# Side-chain changes in a minibinder against an IS200/IS605 transposase

The target is an IS200/IS605 family transposase from Actinomycetes, or possibly one domain of it.

Target sequence: MAESQGIRTGRHCVFAMHVHLVFVTKFRHKVFADRHLTRMEAIMRDVCTDFEAELVEFNGENNHVHLLVNFPPKVAVARLVNSLKGVSSRRLRQEFPDLVHHYYRANKLWSGSYFAGSVGGAPLSVVKQYIEQQNRPGQGTARAQRPSQRGPSPPA

The site combines strand residues (including His20, Val22, Val24, His64, His66 and Phe115), a helical stretch from Pro123 to Gln133, and loop residues such as Arg28, Asn63, Ser113 and Tyr114.

Starting binder, 94 residues: QTLKDLDLSPKNFQELLKALSRVMSEYFSLIINGGKKVNLKKAKKKIKKKMKKAIKKLSFASRLSKKDKKILKDFVENLLDAFLEQFYDFFVLN

Here is the predicted structure of the unmutated complex.
């Protein structure tokens, strides 16, 4: 047991990997509000922790989410994804009555396919920044407080 | 091939990352919402053109040496090729 944990610790230090995941709602239905994404981030973080992985960044828009996940090499990405999608779908259905209509029409929250791309080096910084910059759906209103689209800040 | 090779100030580095990320966000939206209608060659041209415009608008672009401009151009082209093909293959071809 101690030797296994020592080996695991060594592998954590040497072989950690990053994956960029994108999940899209079934039929690309625009169903997420800010409160859904806030709760979903907590759920995704818990799932990642159970897999001994770290949710480095999470954000989304009204019909898709992006995750940046750091994980040890022993983690099978397909297993992690199945759990992320399954747990989030079940928990959001249970906790948000306003989403149930989408489940009726689509028979599930997420599209069956998903994007998974390995990330390292300089691209990691770009992916992290992109995820941070996502335009979250209106935070309780249809006219979300969009930043001014004039000037170089925050654009370029 | 890293942005560290450019020796940018933290402020200039963040400005560059924001510009790249905005163009990539537009590409992701195009692919996610367009599906099989999206042509990779046309999408690459459009996004590379937008990226070139974004780079010219960077507050520090005119102060870069010729060597640093080449480093930036090479980094951006490699980043775009990696993301454009990988994401296109997944959402359009699969």
């Amino acid at each position: 047991m101690a030797e296994s944990q020592g080996i695991r610790t060594g592998r954590h230090c040497v072989f950690a990997m990053h994956v960029h995941l994108v999940f899209v709602t079934k039929f690309r239905h625009k169903v997420f509000a800010d409160r859904h994404l806030t709760r979903m981030e907590a759920i995704m973080r818990d799932v990642c922790t159970d897999f001994e992985a770290e949710l480095v960044e999470f954000n989304g828009e009204n019909n898709h989410v992006h995750l940046l996940v750091n994980f040890p090499p022993k983690v099978a990405v397909a297993r992690l994804v199945n759990s992320l999608k399954g747990v989030s779908s079940r928990r959001l259905r249970q906790e948000f009555p306003d989403l149930v209509h989408h489940y009726y029409r689509a028979n599930k929250l997420w599209s069956g396919s998903y994007f998974a791309g390995s990330v390292g080096g300089a691209p990691l910084s770009v992916v992290k920044q992109y995820i941070e910059q996502q335009n979250r759906p209106g935070q309780g209103t249809a006219r979300a407080q969009r930043p001014s689209q004039r000037g170089p800040s925050p654009p370029a | 091939q890293t942005l560290k090779d450019l020796d940018l100030s933290p402020k200039n580095f963040q400005e560059l990352l924001k510009a790249l990320s905005r163009v990539m966000s537009e590409y992701f939206s195009l692919i996610i919402n367009g599906g099989k209608k999206v042509n990779l060659k046309k999408a690459k041209k459009k996004i590379k053109k937008k990226m070139k415009k974004a780079i010219k608008k960077l507050s520090f672009a005119s102060r870069l040496s010729k060597k640093d401009k080449k480093i930036l151009k090479d980094f951006v082209e490699n980043l775009l090729d990696a993301f454009l093909e990988q994401f296109y293959d997944f959402f359009v071809l699969n």

Initially, Phe28 and Ile32 in the binder's helix 1 rest against target His66 and His64, respectively. In helix 3, Gln86 and Phe87 meet target Phe115, Phe90 meets target Ser113 and Tyr114, and Phe91 meets target Val24.

All structures here, and every verdict on whether binding rises, falls or holds, are computed rather than measured. Each design mutates the binder, starting from the best design so far, and is compared with it.

## 1. p.Ile32Val

What does p.Ile32Val, a small trim in helix 1, do? Predicted binding is about the same, so the starting design stays. The binder shifts: residue 32 trades target His64 for Val24 and a backbone hydrogen bond to Arg28, while binder Asn33 gains a hydrogen bond to target Asn63. These changes may roughly cancel.

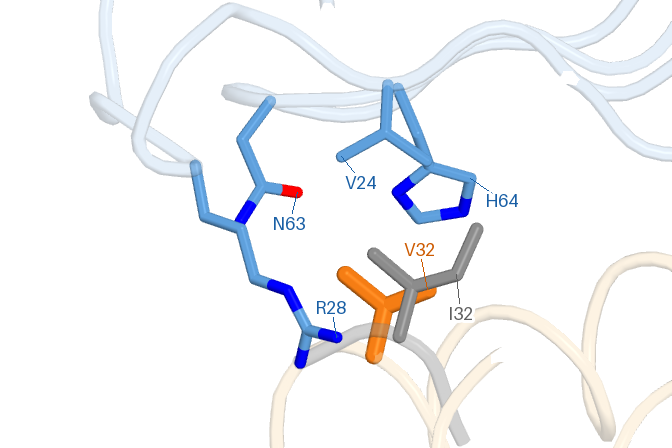
Binder p.Ile32Val (old side chain gray, new orange) near target Val24, Arg28, Asn63 and His64 (blue), with the old binder laid onto the new pose. These views use one predicted model apiece and draw its polar contacts as dashes; a bond that most other predictions lack is treated as absent in the text.

## 2. p.Ser21Gln + p.Ile32Thr

How does helix 1 take p.Ser21Gln + p.Ile32Thr? Predicted affinity decreases, and the pair is dropped. Binder Ser21 had no steady target contact, whereas Ile32 lay against target His64. The variant cannot be placed reliably, so either added bulk at 21 or polarity at 32 could be responsible.

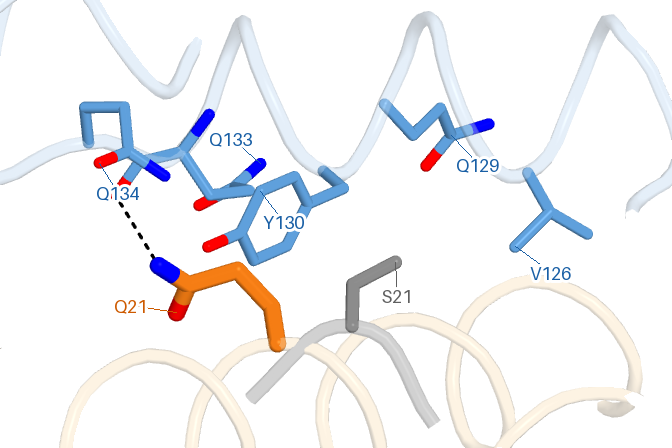
Binder p.Ser21Gln near target Val126, Gln129, Tyr130 and Gln133.

## 3. p.Glu15Leu + p.Arg22Trp

What if p.Glu15Leu + p.Arg22Trp replaces two charges in helix 1 with hydrophobic groups? Predicted binding is weaker, and neither mutation is kept. Neither original residue touched the target consistently and the new arrangement is uncertain, so contacts do not explain this result.

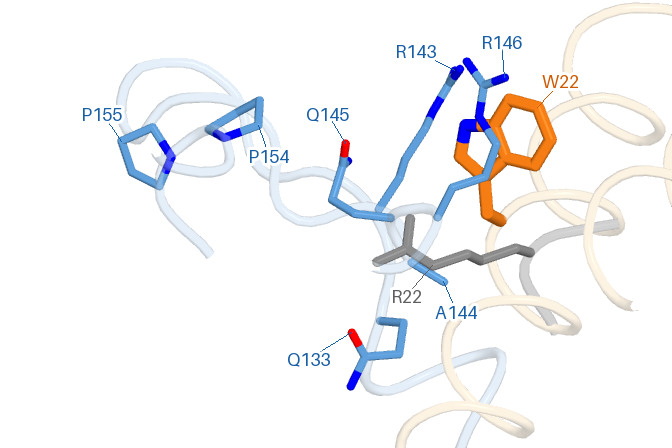
Binder p.Arg22Trp with target Gln133, Arg143, Arg146 and Pro154.

## 4. p.Phe83Asp + p.Gln86Gly

In helix 3, what follows from p.Phe83Asp + p.Gln86Gly? Predicted affinity decreases, leaving the starting design ahead. Binder Phe83 had no steady partner, but Gln86 leaned on target Phe115. No dependable pose emerges. Glycine removes that side chain and tends to loosen helices, while aspartate puts a charge in place of a ring; either might hurt.

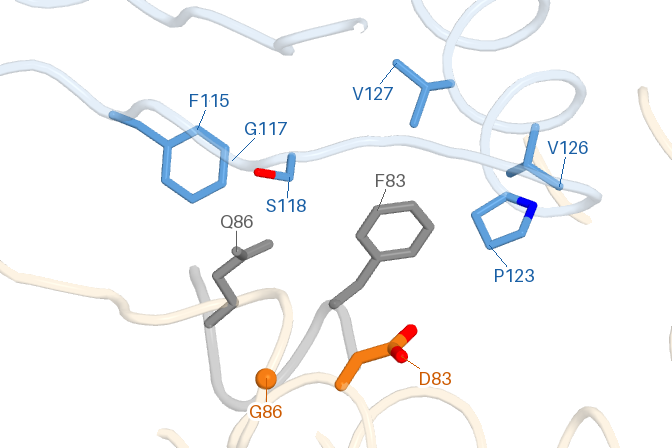
Binder p.Phe83Asp + p.Gln86Gly, laid onto the earlier pose, near target Phe115, Pro123, Val126 and Val127.

## 5. p.Ser21Asn

How does p.Ser21Asn fare by itself? It gives weaker predicted binding and is set aside. The serine had no regular contact to lose, and the variant has no trustworthy placement. Perhaps this spot on helix 1 has little room for a larger side chain.

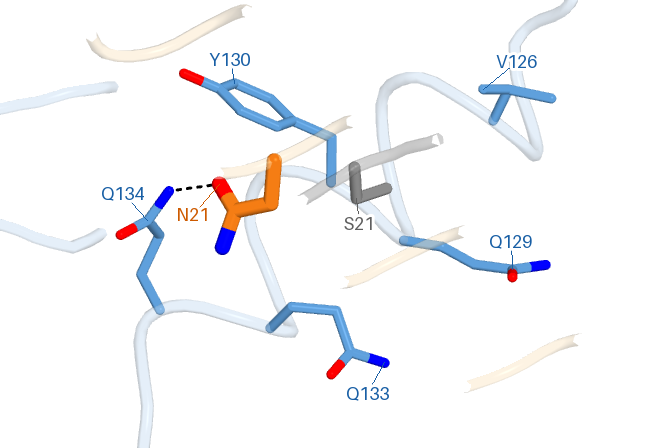
Binder p.Ser21Asn near target Val126, Gln129, Tyr130 and Gln133.

## 6. p.Phe87Trp

What comes of enlarging a helix 3 ring with p.Phe87Trp? Predicted affinity increases, making this the best design so far. Phenylalanine touched only target Phe115; tryptophan also reaches Tyr130, so its broad indole plausibly bridges the target's strand and helix.

The binder also repositions. Its Gln14 gains a hydrogen bond to target Gln129, its Lys18 meets target Gln133 through packing and a backbone hydrogen bond, and its Ile32 leaves target His64.

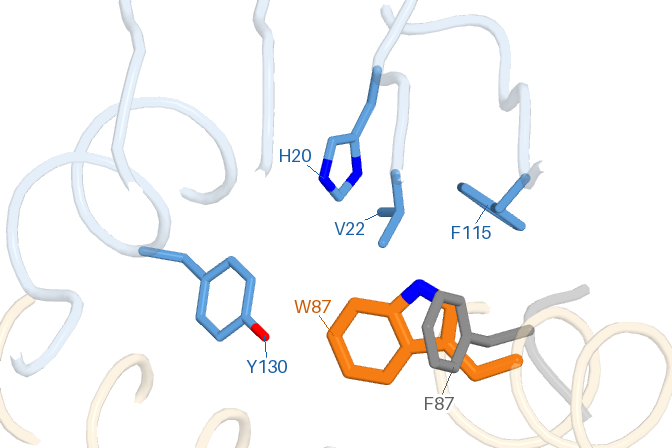
Binder p.Phe87Trp among target His20, Val22, Phe115 and Tyr130.

## 7. p.Ser21Ala + p.Trp87Ile

What happens when p.Ser21Ala + p.Trp87Ile shrinks a residue on each contacting helix? Predicted binding is weaker, so both mutations are dropped. Binder Ser21 had come to lie against target Gln129, Tyr130 and Gln133, hydrogen bonding to Tyr130's backbone, while binder Trp87 spanned target Phe115 and Tyr130. The new pose is unreliable, and this design cannot separate the two effects.

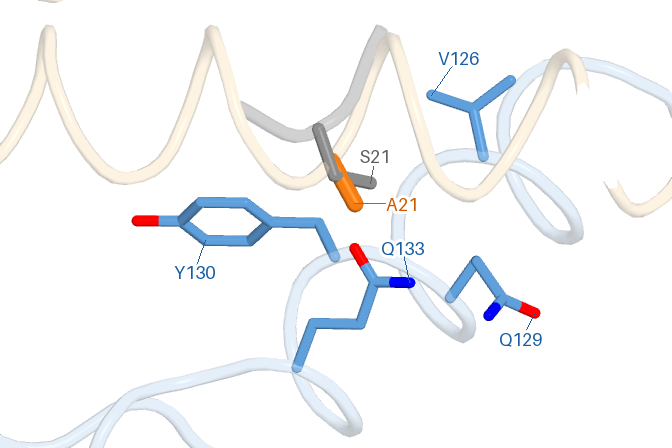
Binder p.Ser21Ala beside target Val126, Gln129, Tyr130 and Gln133.

## 8. p.Leu20Ile

Does moving a side-chain branch with p.Leu20Ile matter? Predicted affinity is essentially unchanged, and leucine stays. This helix 1 leucine sits against target Val126, which isoleucine only grazes. Binder Lys18 also loses its packing against target Gln133, and binder Ser25 its hydrogen bond to target Gln134. The contacts do not explain why these losses cost so little.

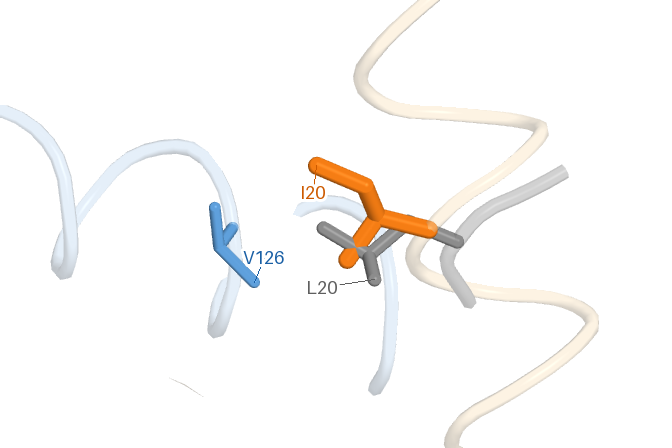
Binder p.Leu20Ile beside target Val126.

## 9. p.Gln14Lys + p.Arg22Lys

What do two new lysines in helix 1, p.Gln14Lys + p.Arg22Lys, bring? Predicted binding is stronger, and both are carried forward. Binder residue 14 still hydrogen bonds to target Gln129, and residue 22 still just brushes target Gln133. With contacts unchanged, the cause is unclear and neither mutation can be credited from this pair.

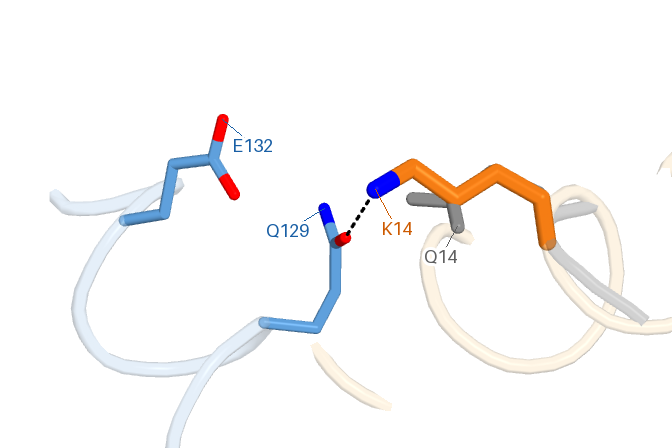
Binder p.Gln14Lys near target Gln129 and Glu132.

## 10. p.Ser21Ala + p.Trp87Ile

With those lysines present, how does p.Ser21Ala + p.Trp87Ile behave? Predicted affinity again decreases, and the pair is discarded. Binder Ala21 keeps target Gln129 and Tyr130 but loses Gln133 and serine's hydrogen bond. Binder Ile87 reaches only target Phe115, where tryptophan also covered His20 and Tyr130.

Binder Phe28 moves from target His64 to His20, and binder Lys18 and Ser25 pick up target Gln129 and Tyr130, respectively, apparently without making up the difference.

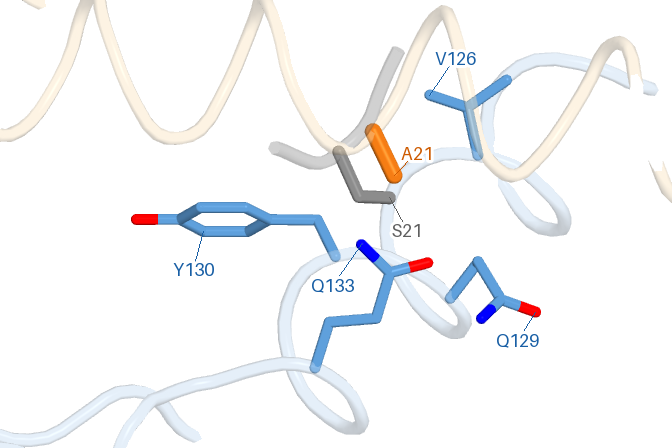
Binder p.Ser21Ala with target Val126, Gln129, Tyr130 and Gln133.

## 11. p.Trp87Ile + p.Val92Ile

What about p.Trp87Ile + p.Val92Ile, both in helix 3? Predicted binding is far weaker, and neither is retained. No convincing pose is found. Binder Val92 had no lasting target contact, so suspicion falls on removing Trp87 from target His20, Phe115 and Tyr130, though a paired change cannot prove it.

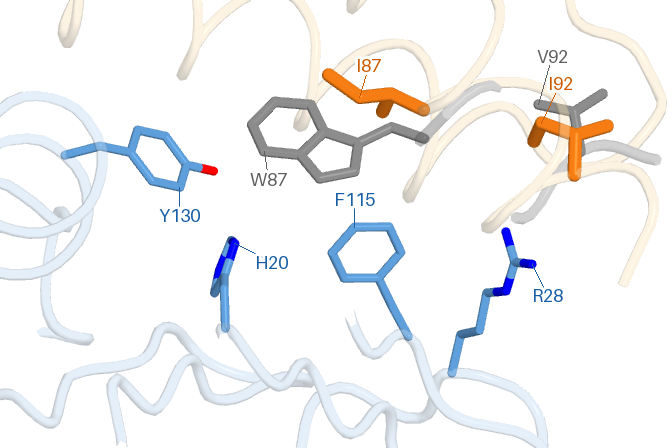
Binder p.Trp87Ile + p.Val92Ile, laid onto the earlier pose, with target His20, Arg28, Phe115 and Tyr130.

## 12. p.Lys14Gln + p.Ile32Tyr

Where does p.Lys14Gln + p.Ile32Tyr lead? Predicted affinity increases, and this becomes the best design so far. The restored binder Gln14 keeps the hydrogen bond to target Gln129. Binder Ile32 engaged only target Arg28, through packing and a backbone hydrogen bond. Tyrosine preserves both, adds target Val24 and His64, and hydrogen bonds to Asn63.

A ring with a polar tip seems suited to this meeting of strands and loops, although the mutations are not separated here. Elsewhere, binder Phe75 gains target Ala122, while binder Ser21, Phe28 and Leu79 lose target Gln133, Val22 and Val126, respectively.

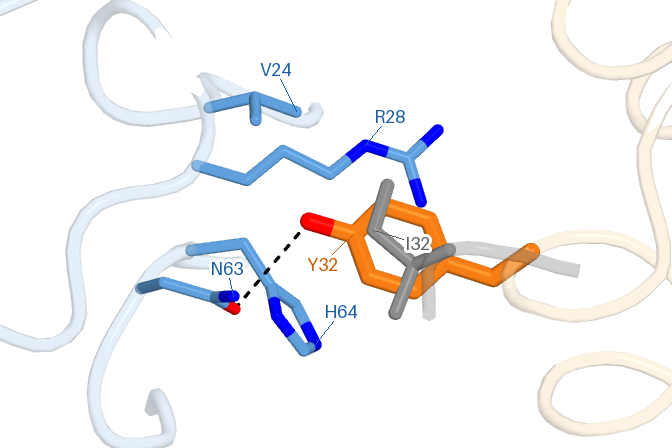
Binder p.Ile32Tyr among target Val24, Arg28, Asn63 and His64.

## 13. p.Lys22Arg

What is the effect of p.Lys22Arg, which preserves the positive charge? Predicted affinity decreases sharply, so lysine stays. It only skimmed target Gln133, and the arginine variant cannot be positioned with confidence. Position 22 clearly matters in this background, but the contacts do not say why.

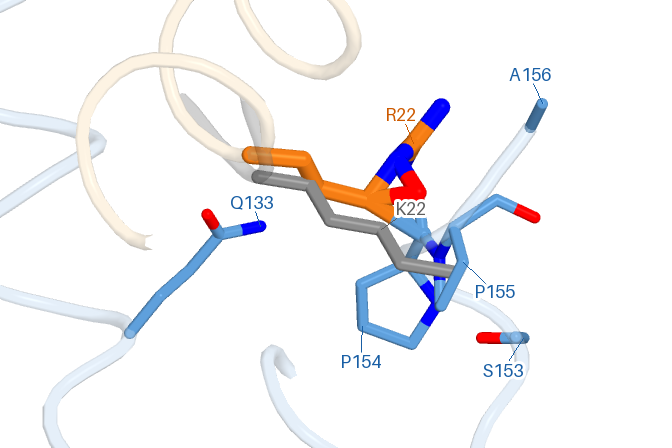
Binder p.Lys22Arg with target Gln133 and Ser153 through Ala156.

## 14. p.Trp87Ile

What does p.Trp87Ile do alone? Predicted binding is much weaker, and tryptophan remains. The variant has no reliable pose. This isolates position 87 and suggests that a compact aliphatic group cannot replace an indole spread across target His20, Phe115 and Tyr130.

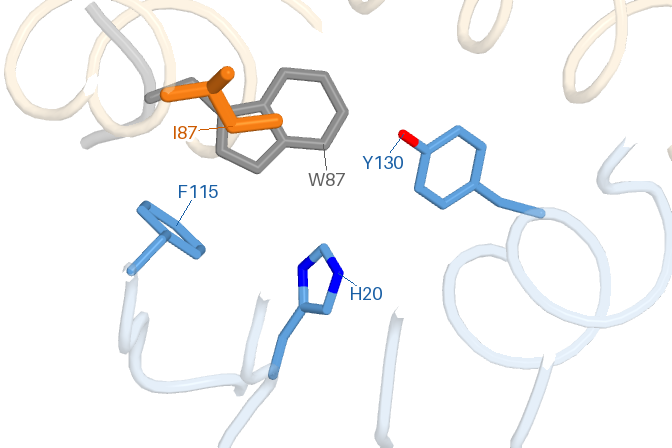
Binder p.Trp87Ile near target His20, Phe115 and Tyr130.

## 15. p.Ser25Asn + p.Phe90Val

How does the interface respond to p.Ser25Asn + p.Phe90Val? A large decrease in predicted affinity rules the pair out. Binder Ser25 in helix 1 touched target Tyr130, and binder Phe90 in helix 3 covered target Ser113, Tyr114 and Phe115. With the new placement uncertain, crowding at 25 and lost aromatic surface at 90 are both possible causes.

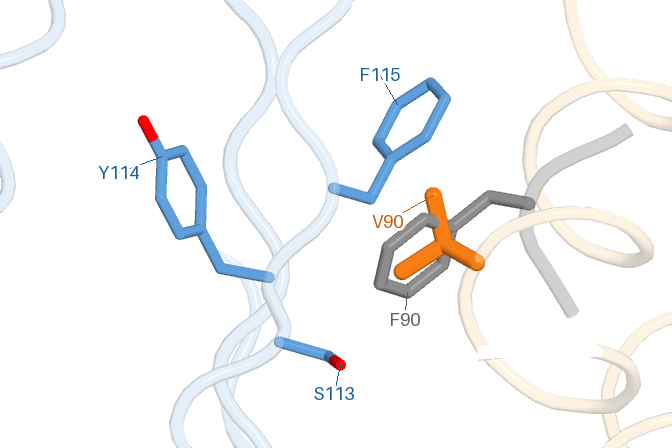
Binder p.Phe90Val beside target Ser113, Tyr114 and Phe115.

## 16. p.Ser21Ala

And p.Ser21Ala on its own? Predicted binding is stronger, and alanine is adopted. It keeps serine's packing against target Gln129 and Tyr130 while giving up hydrogen bonds to the backbone of Val126 and Tyr130.

Contacts alone do not explain the gain. Alanine favors helices and may fit a space too tight for asparagine or glutamine. The setbacks in designs 7 and 10 therefore probably came from the accompanying p.Trp87Ile.

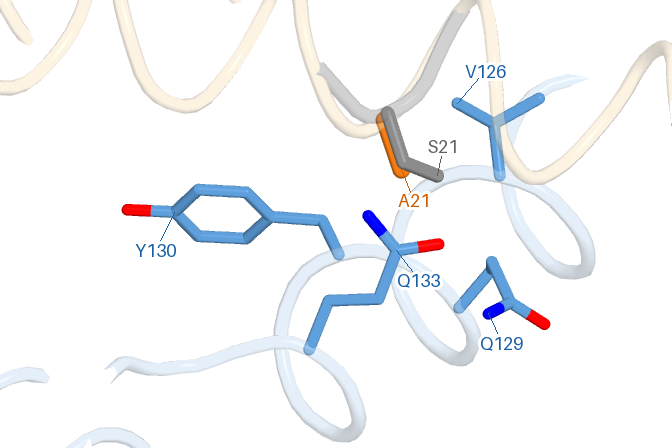
Binder p.Ser21Ala near target Val126, Gln129, Tyr130 and Gln133.

## 17. p.Tyr32Ile

What if p.Tyr32Ile restores the starting residue? Predicted binding is far weaker, so tyrosine is kept. Isoleucine retains target Val24 and Arg28, including the backbone hydrogen bond, but loses His64 and both packing and hydrogen bonding with Asn63.

Binder Leu79 gains target Val126, and binder Phe91 gains target Val24 and a backbone hydrogen bond to Arg28, evidently without compensating. This supports tyrosine as the source of the gain in design 12.

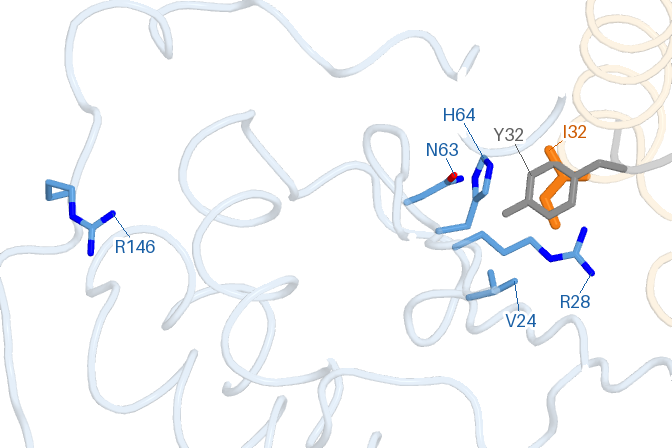
Binder p.Tyr32Ile among target Val24, Arg28, Asn63 and His64.

## What this target wants from a binder

The overall best is design 16, with far stronger predicted binding than the start and a confidently modelled interface. It differs from the start by p.Ser21Ala + p.Arg22Lys + p.Ile32Tyr + p.Phe87Trp.

Final binder: QTLKDLDLSPKNFQELLKALAKVMSEYFSLIYNGGKKVNLKKAKKKIKKKMKKAIKKLSFASRLSKKDKKILKDFVENLLDAFLEQWYDFFVLN

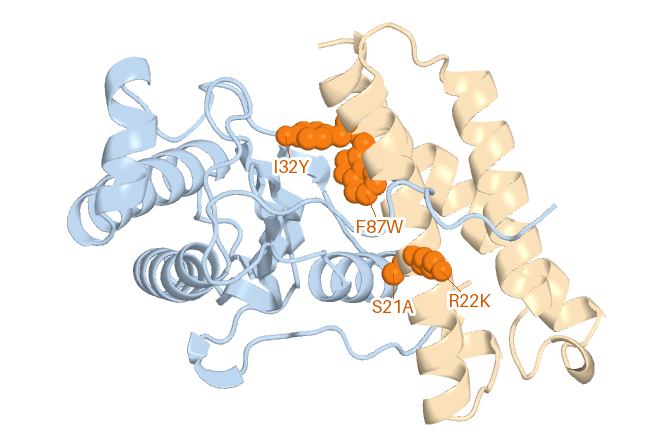
The final complex, with the target pale blue, the binder pale orange and side chains that differ from the start as orange spheres.

The predictions favor large aromatic groups across the target's strands and their borders: tryptophan at binder position 87 against target His20, Phe115 and Tyr130, and tyrosine at 32 reaching target Asn63 and His64. Binder Phe28, Phe83, Phe90 and Phe91 extend this surface, though none is tested alone.

Along the target's helix, binder Leu17, Leu20, Met24 and Phe75 surround target Val126, and binder Gln14 hydrogen bonds to target Gln129. Here the predictions favor a small alanine at 21 and, for unexplained reasons, lysine over arginine at 22. They disfavor asparagine at 21, isoleucine in place of the rings at 32 or 87 and, less certainly, paired mutations that remove the rings at 83 or 90.